# Shaping a nanobody against a DUF1871 protein

The starting design is a nanobody (VHH) that sits against a mostly helical surface of a DUF1871 domain-containing protein from Sphingomonadaceae. All structures and binding outcomes here come from computation rather than measurement.

Target sequence: MSEDTSLQMVRIVLHWAWDPIGVRGVEEAADEYDMYAPQVLKMLKANTPAEQIAGYLTSVVRDRMELPVQPDRDNDVSRMLQQLIVTSQ

Starting binder: EVQVVESGGGLVQPGGSLRLSCAASGFTFDDDDYDIAWYRQAPGNQHERVAIIMSNGRARYRDSVKGRFTISRDNAKNTGYLQMNSLKSEDTAVYYCATERFDIENGGELIAYWGQGTQVTVSS

Modelled complex:
């Protein structure tokens, strides 16, 4: 599987499905979450359990974005990521 | 233990430049995936992150410094840099370097090691 394709899929999920700041459709913020995609892809390639991927996403919301956490969203997004990347590999 | 030491601060006139360095030592090397971030704090204000560079070289900047500041890193030397150009009086602050990583196996906790800070003063 192309790493560039997998990375782009992660970026799409983070922007459209995760989006803790609420920047969907804001052109100047389209890359807002791109800096987190490589770590997510690394965890997916390592078969990291979904709850650990969700923990990372939740910690990013809390510590990098300084927003209230929403664990149910982060769990849902983590399972979605696993289905998309595992399916394409 | 990990130690982080900033250097390069000082007094500069508006429009001037400074280059800050962030030297890290004492790493155990059991985790290569850490980020280098620069924060600043002016008197009476909260800390704000001005720039961050990931282990893979991706960088993000606070809007107020985009185009003026450039963050970089030299992984072989465990050193990060912040090139500050076109400095303004509003950039006056103590600048702190932090090394940051998320502990994936322990609930994703952010682990950060901070320096003691270096003063940057922009004054005519």
């Amino acid at each position: 599987m192309s790493e560039d394709t997998s990375l782009q899929m992660v970026r799409i999920v983070l922007h459209w499905a995760w989006d803790p700041i609420g920047v969907r459709g804001v052109e100047e913020a389209a890359d807002e979450y791109d800096m987190y995609a490589p770590q997510v892809l690394k965890m997916l390639k390592a078969n990291t359990p979904a709850e650990q991927i969700a923990g990372y996403l939740t910690s990013v919301v809390r510590d990098r974005m300084e927003l209230p956490v929403q664990p149910d969203r982060d769990n849902d997004v983590s399972r979605m990521l696993q289905q998309l990347i595992v399916t394409s590999q | 233990e990990v130690q982080v030491v900033e250097s390069g601060g000082g007094l500069v006139q508006p429009g001037g430049s400074l280059r800050l360095s962030c030297a890290a030592s004492g790493f155990t090397f059991d985790d290569d995936d850490y980020d280098i971030a620069w924060y600043r704090q002016a008197p009476g204000n909260q800390h704000e992150r001005v720039a961050i560079i990931m282990s893979n070289g991706r960088a993000r900047y606070r809007d107020s410094v985009k185009g003026r500041f450039t963050i970089s890193r030299d992984n072989a030397k465990n050193t990060g840099y912040l090139q500050m150009n076109s400095l303004k009086s509003e950039d006056t602050a103590v600048y702190y370097c932090a090394t940051e990583r998320f502990d994936i196996e322990n609930g994703g906790e952010l682990i950060a090691y901070w320096g003691q800070g270096t003063q940057v003063t922009v004054s005519s």

Numbering runs sequentially along each chain, not by an antibody scheme.

In the binder's CDR3 loop, F102 rests against target Y56, S59, V60 and R64. Binder I104 meets target M43, binder L110 meets target D63, and the backbone of binder G108 hydrogen-bonds to target S59. From CDR2, M54 and R60 lie against target M35.

Salt bridges join binder D35 and E100 to target R64, binder D33 to target K42, and binder R60 to target E32. Binder R49 and R58 sit near like charges, target R64 and R11 respectively.

Each candidate is made from the baseline, the best design so far, and compared with it.

## 1. S55Y

Binder S55, in CDR2, has no steady contact with the target. What happens when it becomes tyrosine?

The replacement is predicted to strengthen binding and joins the baseline. Y55 lies against target M35 and hydrogen-bonds to its backbone, probably spanning a gap that serine cannot. Binder N56 also gains contact with target M35, while binder R49 meets target E66 and forms a salt bridge with it.

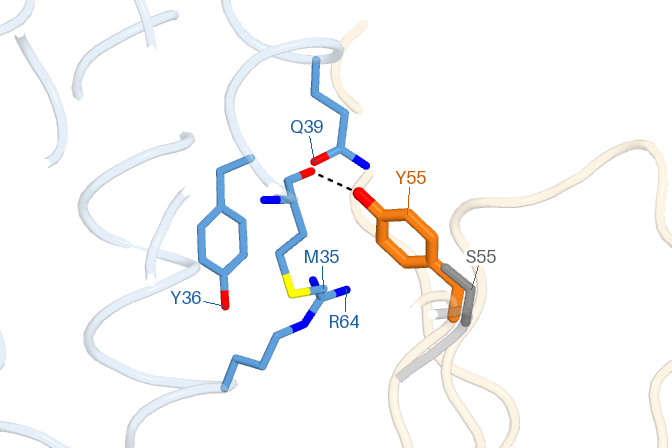
S55Y with target M35, Y36, Q39 and R64, showing the old side chain in gray, the new one in orange and target residues in blue. These views use one predicted model apiece and draw its polar contacts as dashes; the description keeps to bonds found in a majority of the models.

## 2. G108A

Binder G108 hydrogen-bonds through its backbone to target S59. What does adding a methyl group do?

It is predicted to weaken binding sharply, so glycine stays. The candidate has no reliable pose from which to read contacts. Glycine allows backbone angles that other residues disfavor, and CDR3 may need these to approach target S59.

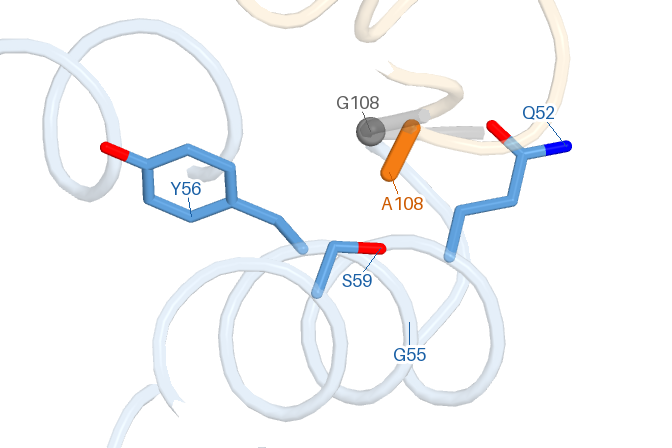
G108A with target Q52, G55, Y56 and S59.

## 3. D35M/I104Q/E109N

Binder D35 and E109 form salt bridges with target R64 and R62 respectively, while binder I104 touches target K42, M43 and Y56. How does D35M/I104Q/E109N fare?

The combination is predicted to weaken binding greatly and is dropped. Its placement on the target is uncertain. Removing charge partners for the arginines and making a nonpolar contact polar could both hurt, but the effects cannot be separated.

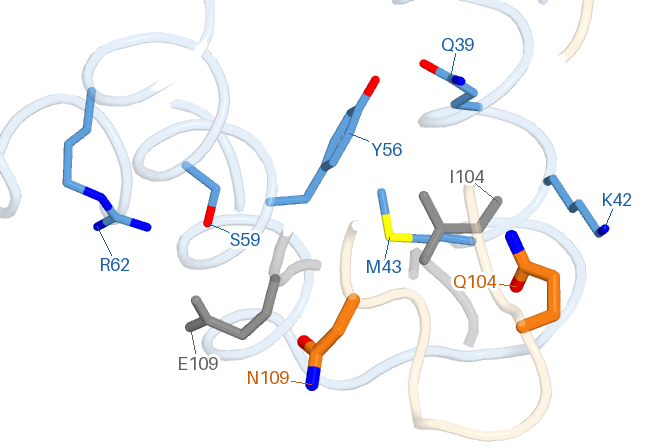
I104Q/E109N with target K42, M43, Y56 and R62.

## 4. F102T

The ring of binder F102 contacts target Y56, S59, V60, D63 and R64. What follows from putting threonine there?

Binding is predicted to weaken substantially, and the baseline stands. No dependable pose emerges. A short, branched side chain probably cannot cover the stretch of helix that the broad phenyl ring spans.

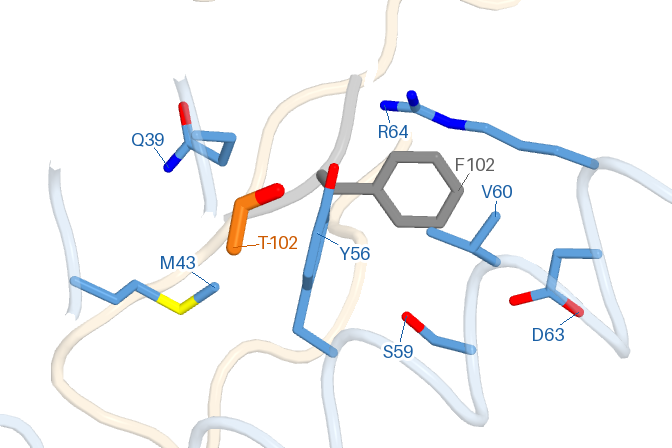
F102T with target Y56, S59, V60, D63 and R64.

## 5. E105D

Binder E105, in CDR3, makes no consistent target contact. Does shortening it to aspartate matter?

E105D is predicted to weaken binding and is not kept. The modelled pose becomes uncertain. With the charge preserved and no steady interaction to lose, the contacts do not explain this result.

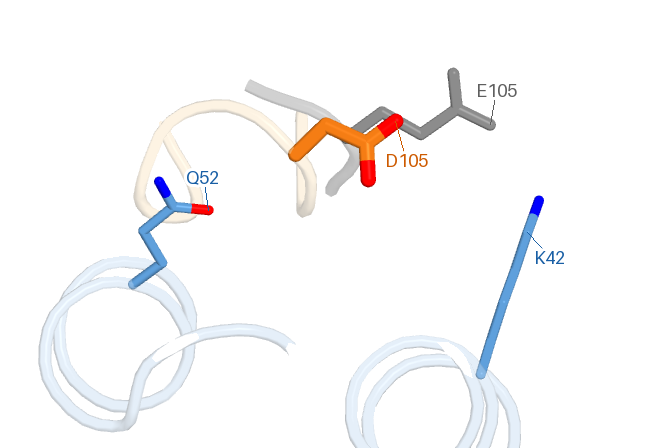
E105D with target K42 and Q52.

## 6. F102D

Binder F102 touches target R64 as well as target Y56, S59, V60 and D63. How does an aspartate do in that setting?

This replacement is predicted to weaken binding severely, so F102 remains. The complex cannot be placed with confidence. An acid might pair with the arginine, but as with threonine, the lost ring surface probably matters more. Burying a charge near target V60 and D63 could add to the cost.

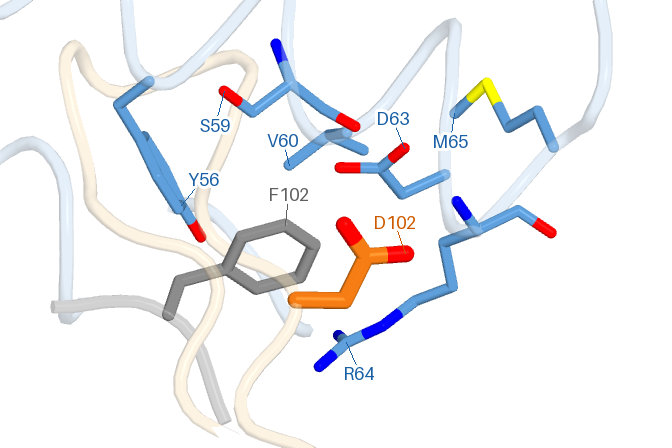
F102D with target Y56, S59, V60, D63 and R64.

## 7. I52D

Binder I52, in CDR2, only grazes target R64. What if it becomes a negatively charged aspartate?

The candidate is predicted to weaken binding markedly and is set aside. There is no trustworthy pose to show a new salt bridge. So light a contact hardly explains the loss, although isoleucine may help support the binder's own structure.

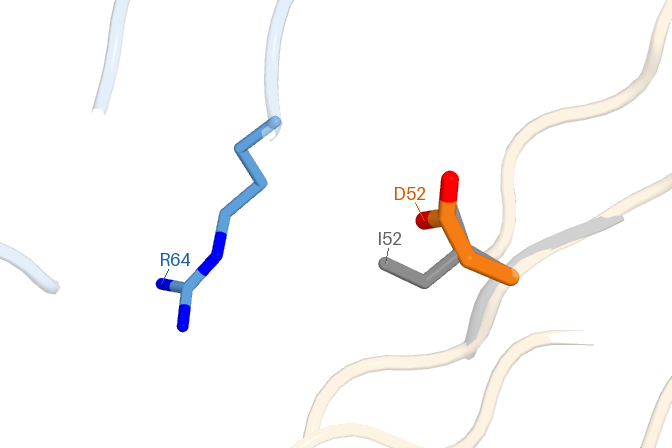
I52D with target R64.

## 8. G107F

Binder G107, in CDR3, brushes target Q52, G55 and Y56. What is the effect of a phenylalanine here?

G107F is predicted to weaken binding by a wide margin, leaving the baseline unchanged. Its new contacts are uncertain. The loop may pass too close to the helix to fit a ring, or it may need glycine to turn.

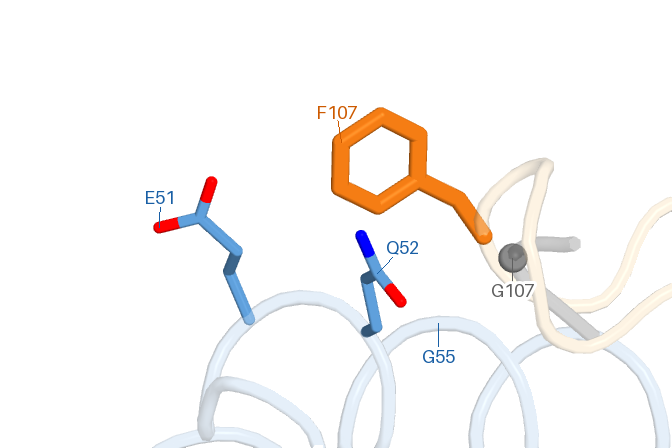
G107F with target E51, Q52 and G55.

## 9. M54L/Y55D/F102Q

Binder M54 touches target M35 and R64, binder Y55 holds target M35, and binder F102 covers the patch around target V60. What does M54L/Y55D/F102Q do?

Together these are predicted to weaken binding greatly, and none is retained. No clear pose results. Trading both aromatic rings for smaller polar groups is a plausible cause, consistent with the earlier F102 replacements, though each one's share is unknown.

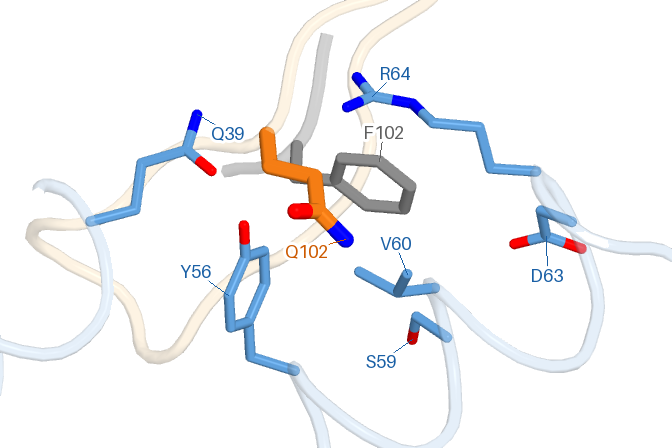
F102Q with target Y56, S59, V60, D63 and R64.

## 10. R60W/F102S/L110R

Binder R60 pairs with target E32, binder F102 lies along the helix from target Y56 to R64, and binder L110 leans on target D63. How does R60W/F102S/L110R compare with the baseline?

It is predicted to weaken binding steeply and is discarded. The pose is too uncertain to tell whether R110 reaches target D63. Losing both a salt bridge and the phenyl ring could account for the result.

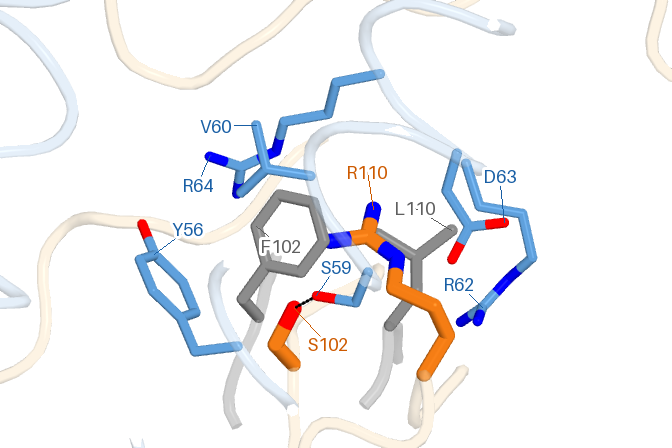
F102S/L110R with target Y56, V60, R62, D63 and R64.

## 11. G108V

Binder G108 still makes its backbone hydrogen bond to target S59. What happens with valine in its place?

Valine is predicted to weaken binding, so glycine is kept. Again the placement is unreliable. The penalty is milder than for the smaller alanine, which suggests a backbone preference for glycine more than simple crowding.

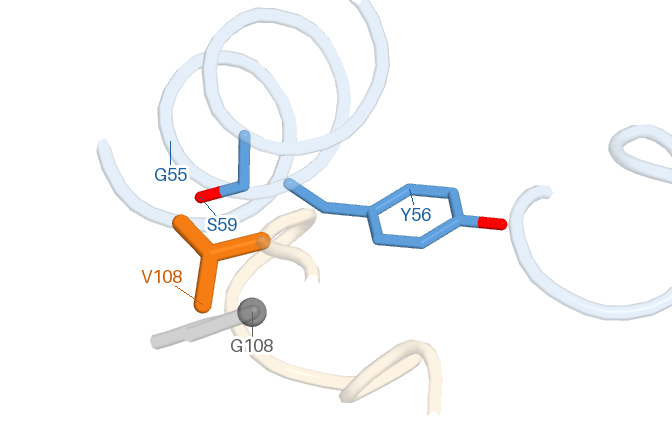
G108V with target G55, Y56 and S59.

## 12. Y55Q

Binder Y55 rests on target M35 and hydrogen-bonds to its backbone. How does glutamine compare?

Binding is predicted to weaken, and tyrosine stays. The candidate lacks a well-defined pose. Glutamine can also donate a hydrogen bond, so the reach and flat surface of the tyrosine ring probably contribute.

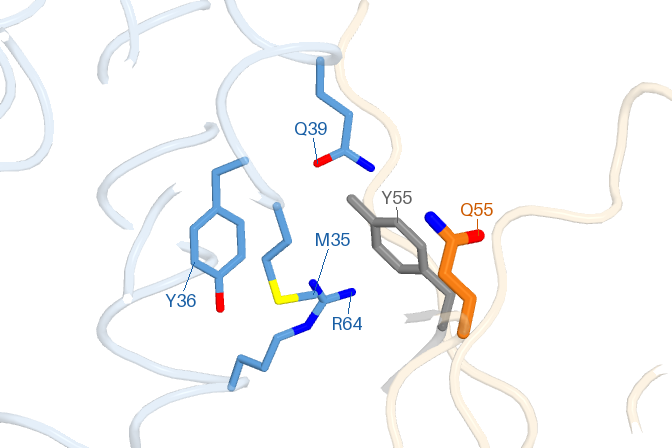
Y55Q with target M35, Y36, Q39 and R64.

## 13. Y34I

Binder Y34, in CDR1, has no lasting contact with the target. What comes of exchanging it for isoleucine?

The exchange is predicted to strengthen binding greatly, and Y34I enters the baseline. I34 makes no steady target contact either. Elsewhere, binder R49 loses its hydrogen bond to the backbone of target R64 and its close packing against target E66. These contacts do not explain the gain, which may come from how the binder supports its loops.

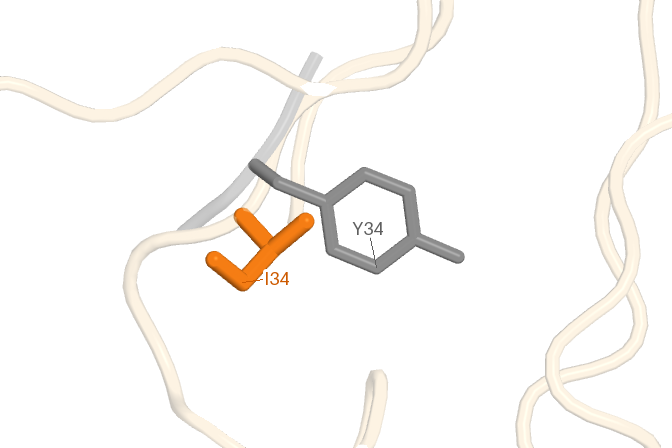
Y34I, with no target residue close enough to draw.

## 14. E105W

In this baseline, binder E105 just reaches target Q52. What does tryptophan do there?

E105W is predicted to weaken binding sharply, and the baseline stays as it is. No reliable arrangement emerges, and the faint contact of the old glutamate offers little explanation for so large a change.

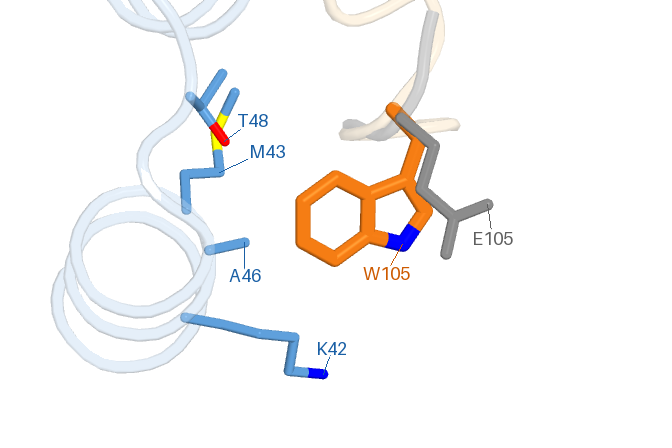
E105W with target K42, M43, A46 and T48.

## 15. N56D/R101F/E105W

Binder N56 lies against target M35, binder R101 has no steady target contact, and binder E105 skims target Q52. How does N56D/R101F/E105W fare?

This set is predicted to strengthen binding and becomes the baseline. W105 settles against target K42, M43 and A46, whose nonpolar portions plausibly suit an indole ring. D56 only grazes target M35, F101 has no steady target contact, and binder R58 gains a hydrogen bond to the backbone of target D31.

Because E105W alone fares much worse, its effect appears to depend on N56D, R101F or both. No single replacement can take the credit.

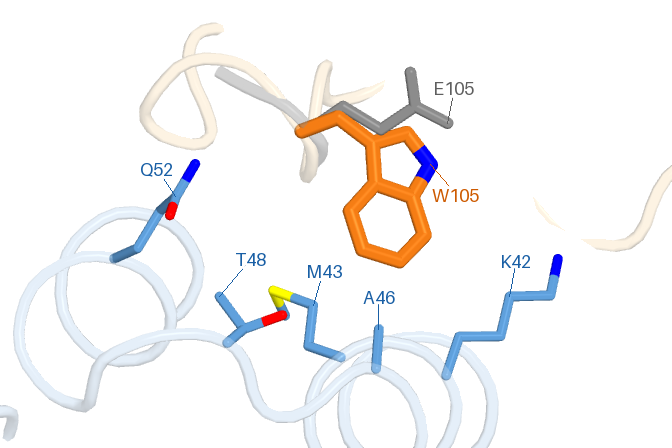
E105W with target K42, M43, A46, T48 and Q52.

## 16. Y55S/I104L/N106R

Binder Y55 touches and hydrogen-bonds to target M35, binder I104 contacts target Q39, K42, M43 and Y56, and binder N106 has no regular target partner. What results from Y55S/I104L/N106R?

The candidate is predicted to weaken binding substantially and is not adopted. S55 and R106 make no steady target contact, and L104 keeps only target M43. Binder R58 also loses its hydrogen bond to the backbone of target E32.

In return, binder D33 forms a salt bridge with target K42, binder R49 hydrogen-bonds to the backbone of target R64, and binder R60 touches target M35. The losses at binder positions 55 and 104 probably outweigh these gains.

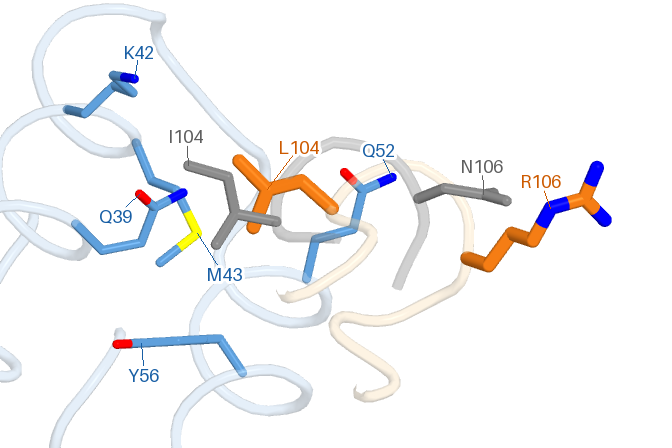
I104L/N106R with target Q39, K42, M43, Q52 and Y56.

## 17. L110H

Binder L110 sits against target D63. What changes with histidine?

Histidine is predicted to weaken binding greatly, so leucine remains. H110 still touches target D63, but target R64 loses its salt bridge with binder E100 and its contact with binder I52. That disruption likely costs more than is saved by separating target R64 from the like charge of binder R49.

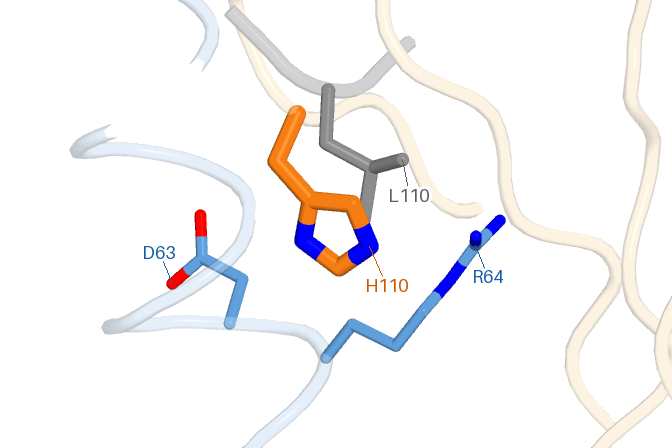
L110H with target D63 and R64.

## The resulting design and what the target wants

The best design is candidate 15, which carries Y34I/S55Y/N56D/R101F/E105W. These replacements are predicted to strengthen binding greatly over the start, and the interface is modelled with confidence.

Final binder: EVQVVESGGGLVQPGGSLRLSCAASGFTFDDDDIDIAWYRQAPGNQHERVAIIMYDGRARYRDSVKGRFTISRDNAKNTGYLQMNSLKSEDTAVYYCATEFFDIWNGGELIAYWGQGTQVTVSS

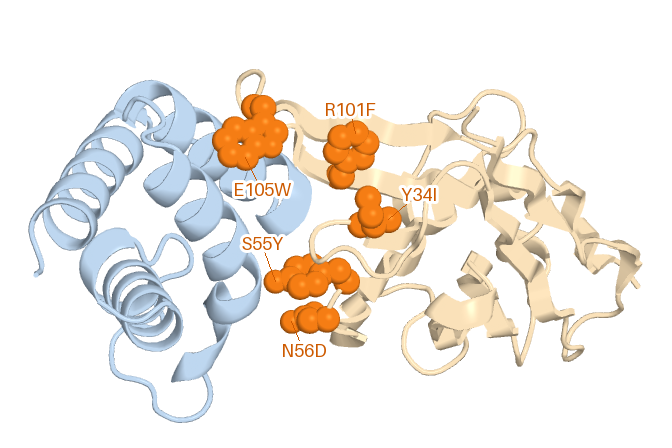
The final complex, with the target in pale blue, the binder in pale orange and side chains that differ from the start as orange spheres.

The predictions favor broad nonpolar contact along the target's helices. In the binder, this means phenylalanine at 102 for the patch around target Y56, V60 and R64, isoleucine at 104 near target M43, and leucine at 110 beside target D63. Target M35 suits binder Y55, which offers both a ring and a hydrogen bond, alongside binder M54. Binder W105 extends the coverage to target A46, but is favored only in the company of N56D/R101F. Isoleucine is preferred at binder position 34 despite having no steady target contact.

The favored design also matches charges. Binder D35 and E100 pair with target R64, and binder D32 with target K42. Binder R49, R58 and R60 pair with target E66, D31 and E32 respectively, although none of these pairs is tested alone.

The predictions argue against small or polar residues at binder position 102, replacing the glycines at 107 and 108, aspartate at 52 or 105, and histidine at 110. A nearby opposite charge is not reason enough to give up a nonpolar side chain, and a position with few target contacts is not necessarily free to change.